Designing a minibinder for a DUF7344 domain-containing protein

The target is a DUF7344 domain-containing protein from Natronolimnobius baerhuensis.

Target sequence: MTEVDTVDMVFEALADHRRRELCAYLASKSDTVEITAILSHFEQRQSTTPDGGHPRARFKIELHHVHLPLLDDADIVEYTPQSKQISPDRHFDVAEALLETTTEQELIAR

Starting binder sequence: NIKNIRKEIKRFYRRGNWPKLRKKLYDMIEAVLDNLDELSKEIVEMLKEAIEAVKEMIKEAKKKKEPKRQIRRLERLLPYLESFLKYVEELLA

Every structure and effect described here is a computed prediction, and none has been checked by experiment.

What does I29L do in the binder's second helix? It is predicted to be deleterious. The binder cannot be placed reliably on the target with either isoleucine or leucine, so contacts offer no explanation. The starting design remains the baseline.

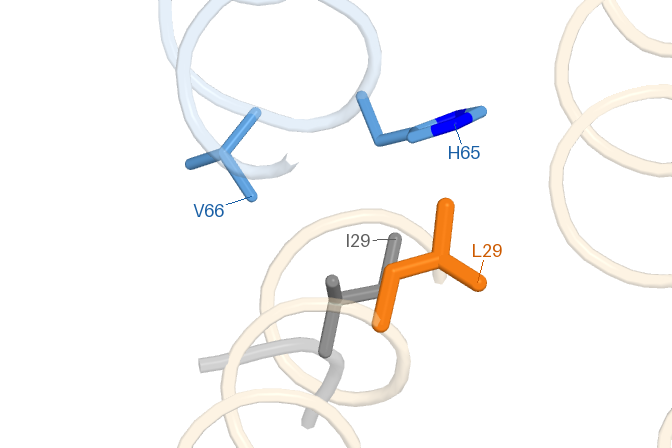
The I29L mutation with target His65 and Val66, showing the old side chain in gray, the new in orange and target residues in blue. These views use one predicted model apiece and draw its polar contacts as dashes; the text counts only contacts that most of the models share.

How does the neighboring E30L fare? Its predicted effect is neutral. The glutamate had no dependable placement, while the leucine rests against target Val66. That hydrophobic pairing brings no clear advantage, and the baseline stands.

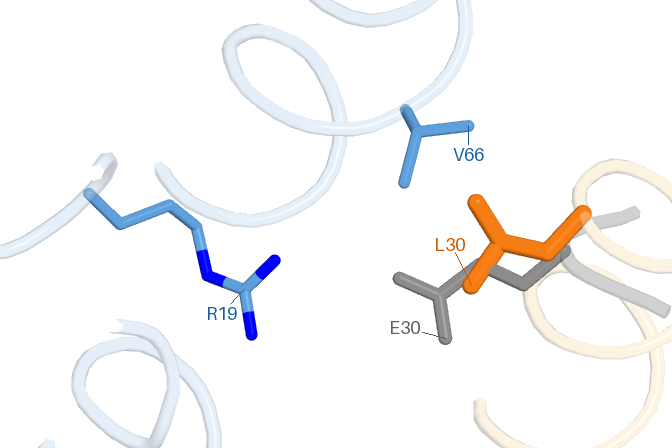
E30L with target Arg19 and Val66.

What about R73W, in the binder's fourth helix? The result is a predicted loss. A large aromatic ring replaces a flexible positive side chain, but the binding geometry is uncertain in both versions, leaving the cause unclear.

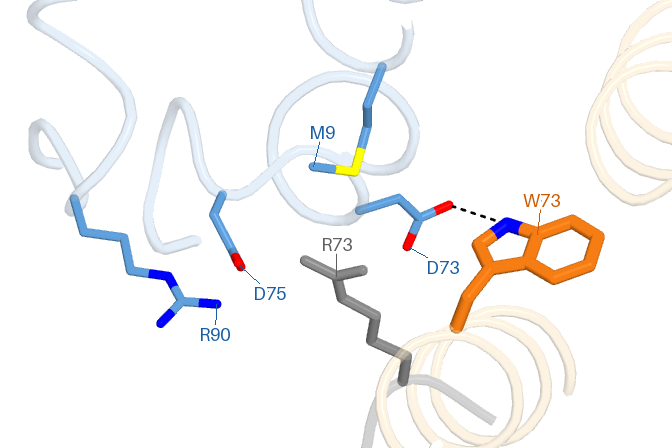
R73W with target Met9, Asp73, Asp75 and Arg90.

What happens with Y80E, farther along that helix? The predicted effect is negative. This candidate trades a ring for a negative charge and still finds no settled position on the target.

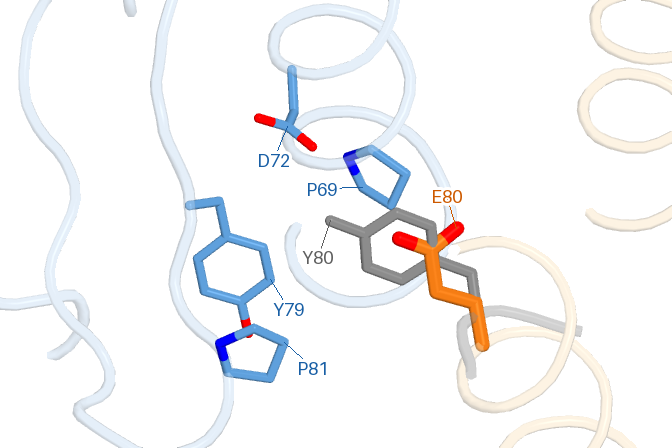
Y80E with target Pro69, Asp72, Tyr79 and Pro81.

Does S83D, one turn on, make a difference? It is predicted to be neutral. Neither serine nor aspartate yields trustworthy contacts, and the mutation is not kept.

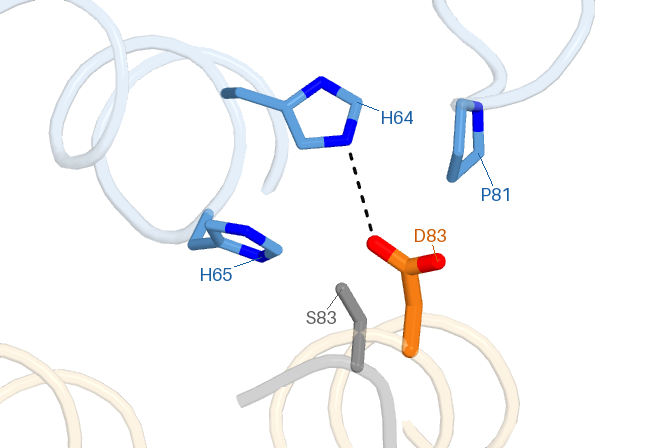
S83D with target His64, His65 and Pro81.

What comes of pairing D34Y in the second helix with F84Y in the fourth? Together they give a predicted loss. The complex remains too uncertain to blame either tyrosine, and the baseline is still the starting design.

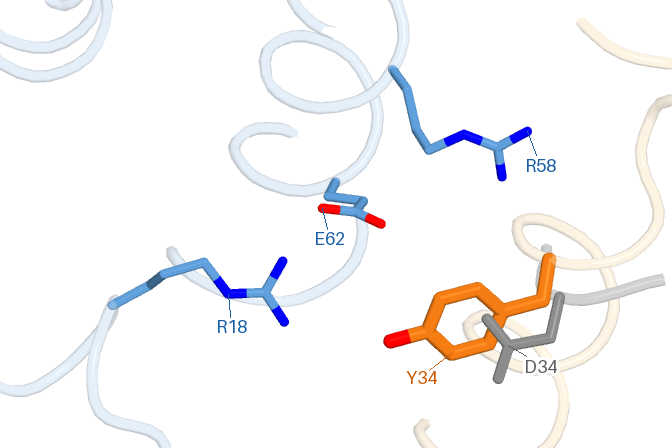
D34Y with target Arg18, Arg58 and Glu62.

How do P19F and Y80H fare together? They bring a large predicted gain, and the binder now has a well-defined position. Its Phe19, in the second helix, lies against target Met9 and Glu12. Its His80 nestles against target Pro69, Tyr79 and Pro81 and hydrogen-bonds to Asp72. Phenylalanine offers a broad hydrophobic face, while histidine combines a compact ring with polar nitrogens. Either or both could be responsible, and both enter the baseline.

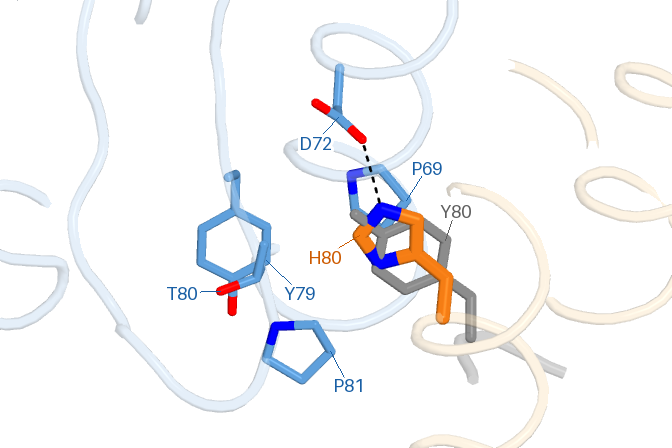
Y80H with target Pro69, Asp72, Tyr79, Thr80 and Pro81.

What follows from combining L33T and R76Y? The pair is predicted to be deleterious. Binder Thr33 still touches target Ile61 and Glu62 but lacks the backbone hydrogen bond that Leu33 made to Arg58, and binder Asp34 loses its salt bridge to that arginine. Binder Tyr76 hydrogen-bonds to target Asp72 but gives up Arg76's salt bridges with Asp72, Asp75 and Asp89. Either change could matter, and neither is kept.

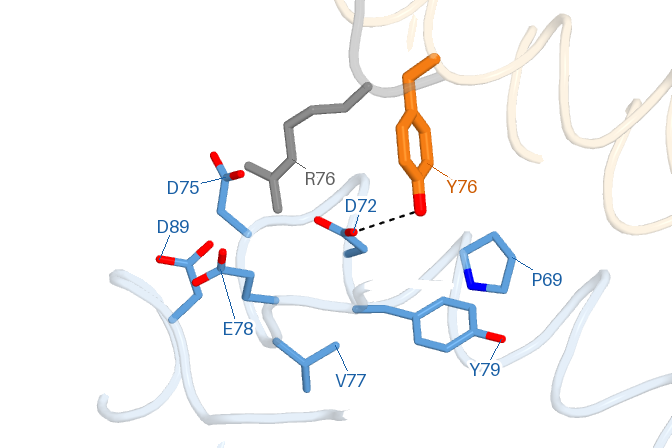
R76Y with target Pro69, Asp72, Asp75, Tyr79 and Asp89.

What does Y87Q do near the end of the fourth helix? It causes a large predicted loss. Binder Tyr87 lay against Ile61 and His65 on a target helix, whereas with glutamine the whole binding arrangement becomes uncertain. The ring probably supplies a surface that a slender polar side chain cannot.

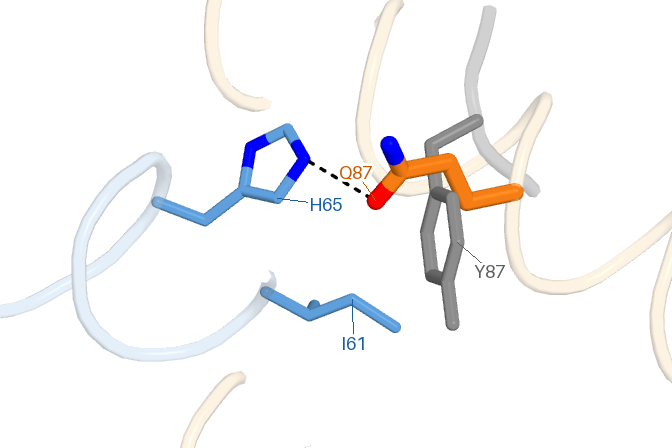
Y87Q with target Ile61 and His65.

What if R69D reverses a charge earlier in that helix? The predicted effect is positive. Binder Arg69 pressed against target Arg90, another positive residue, and Asp69 forms a salt bridge with it instead. Turning repulsion into attraction plausibly outweighs the new like-charge approaches, of Asp69 to target Asp75 and of binder Arg72 to Arg90. R69D joins the baseline.

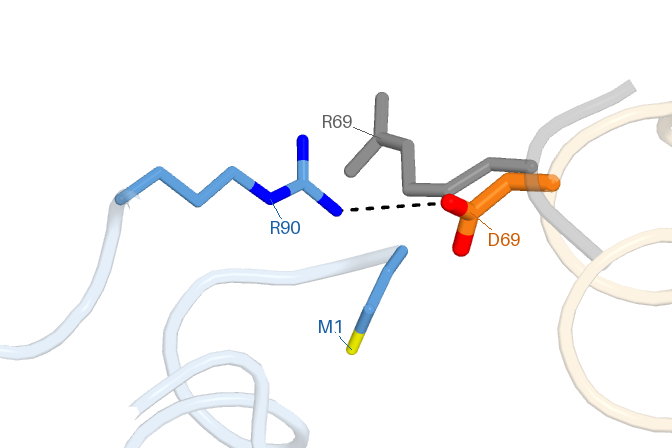
R69D with target Met1 and Arg90.

How does a candidate with H80W and Y87T compare? The predicted loss is large. Binder Trp80 extends to target Thr80 but lacks histidine's hydrogen bond to Asp72. Binder Thr87 still touches target Ile61 and hydrogen-bonds to His65, while the salt bridges of binder Asp69 and Arg72 disappear. Removing Tyr87's ring may contribute, as Y87Q suggests, but the two mutations cannot be separated here.

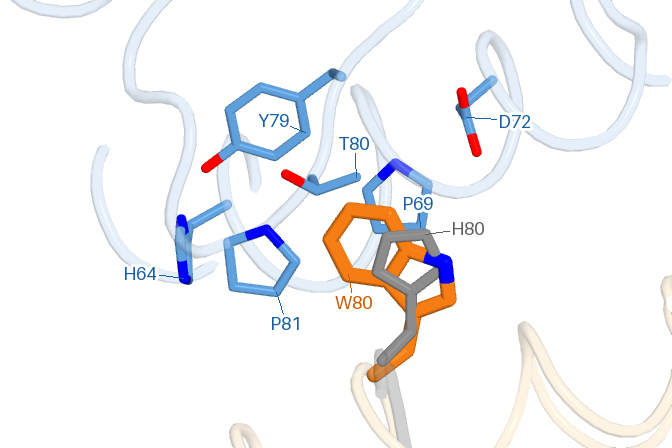
H80W with target Pro69, Asp72, Tyr79, Thr80 and Pro81.

What about another charge reversal, R73E? It is predicted to be deleterious. Binder Arg73 touched target Met9, hydrogen-bonded to the backbone of Asp73 and formed a salt bridge with Asp75, despite being near Arg90. Glutamate only grazes target Met1, and binder Asp69 loses its bridge to Arg90. Since tryptophan also fared poorly, this position seems to need a long, positive side chain.

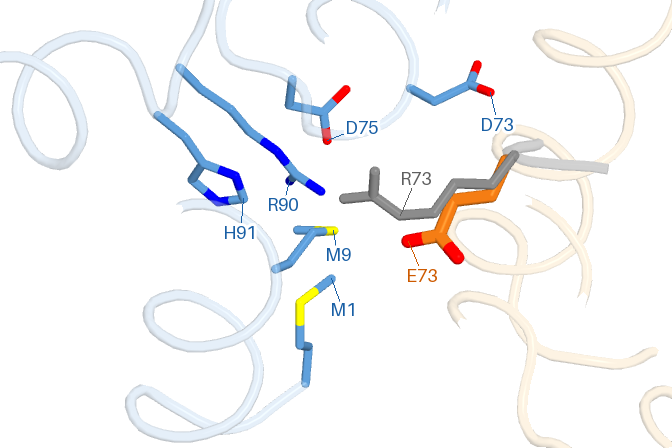
R73E with target Met1, Met9, Asp73, Asp75 and Arg90.

Where does F84R lead? It gives a large predicted loss. Binder Phe84 leaned on target His65, and with arginine the binder no longer docks convincingly. The site appears to prefer a nonpolar ring, though the earlier paired F84Y leaves open whether a hydroxyl is tolerated.

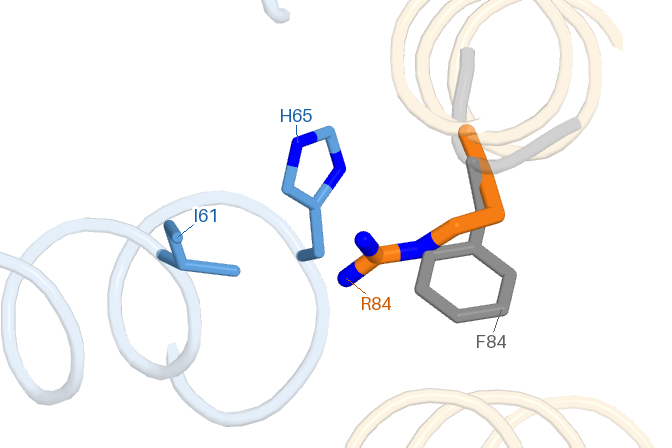
F84R with target Ile61 and His65.

What does removing a hydroxyl with Y26F do in the second helix? It is predicted to be beneficial. Both rings sit against target Pro69, Leu70 and Asp73, so the contacts do not readily explain why, although phenylalanine may better suit this partly hydrophobic patch. Elsewhere, binder Arg73 reaches target Met1, Leu33 slips off target Ile61 and Glu62, and Asp34 is no longer near the like charge of Glu62. Y26F enters the baseline.

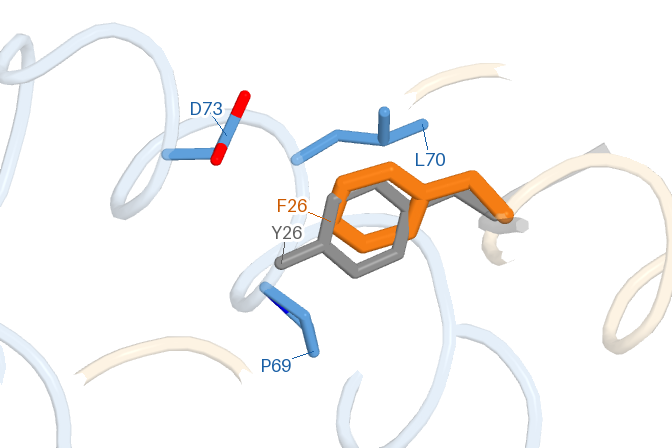
Y26F with target Pro69, Leu70 and Asp73.

How do R22S and L74F act together? Their predicted effect is neutral. Binder Ser22 replaces a salt bridge to target Asp73 with a hydrogen bond, while position 74 has no lasting target contact with either residue. Binder Phe19 spreads onto target Ala13, Leu70 and Asp73 as Phe26 leaves Asp73. These shifts may cancel, and the baseline is unchanged.

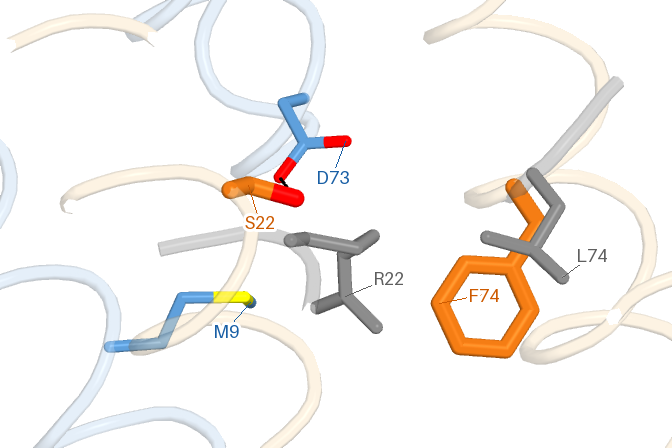
R22S and L74F with target Met9 and Asp73.

What does R76Y do on its own? The predicted effect is negative. Tyrosine touches target Pro69, Asp72 and Asp73 and hydrogen-bonds to Asp72, but sacrifices arginine's salt bridges to Asp72, Asp75 and Asp89. Binder Asp69 also loses its bridge to target Arg90. A neutral ring seems a poor substitute for a positive charge in this acidic cluster, so Arg76 stays.

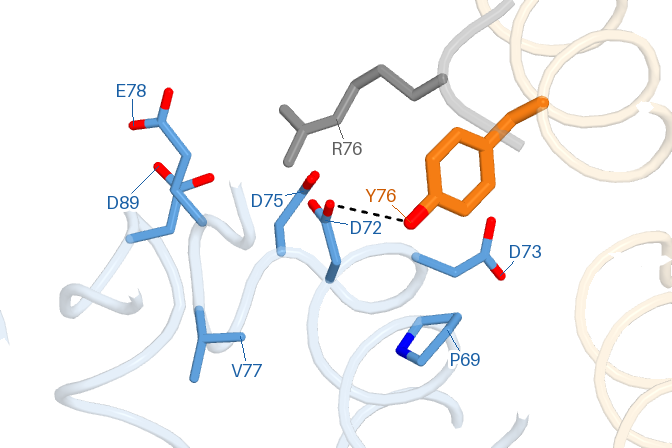
R76Y with target Pro69, Asp72, Asp73, Asp75 and Asp89.

The best design carries P19F, Y26F, R69D and Y80H, with a large predicted gain over the start and a confidently modelled interface.

Final binder sequence: NIKNIRKEIKRFYRRGNWFKLRKKLFDMIEAVLDNLDELSKEIVEMLKEAIEAVKEMIKEAKKKKEPKDQIRRLERLLPHLESFLKYVEELLA

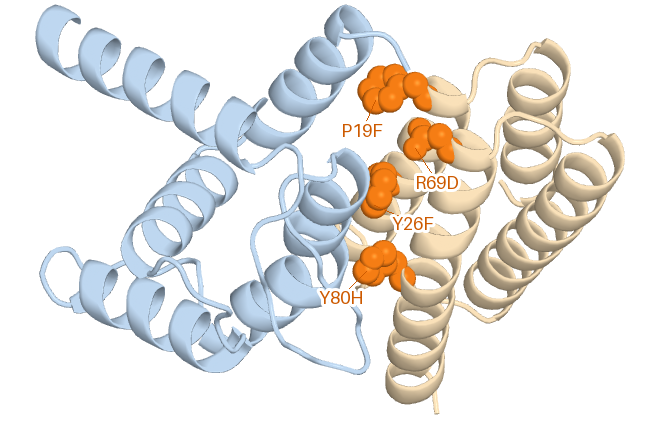
The final complex, with the target in pale blue, the binder in pale orange and side chains that differ from the start as orange spheres.

What, then, does this target want? The predictions favor rings along its helical surface: binder Phe26 against Pro69 and Leu70, Phe84 against His65, and Tyr87 against Ile61 and His65. They also favor, as a pair, binder Phe19 against target Met9 and Glu12 and binder His80 among target Pro69, Asp72, Tyr79 and Pro81.

Around the target's charged residues, the predictions favor complementary charges: binder Arg73 toward Asp75, Arg76 toward Asp72, Asp75 and Asp89, and Asp69 toward Arg90. They argue against removing the positive charge at binder positions 73 or 76, keeping arginine at 69, or replacing the rings at 84 and 87 with charged or smaller polar side chains.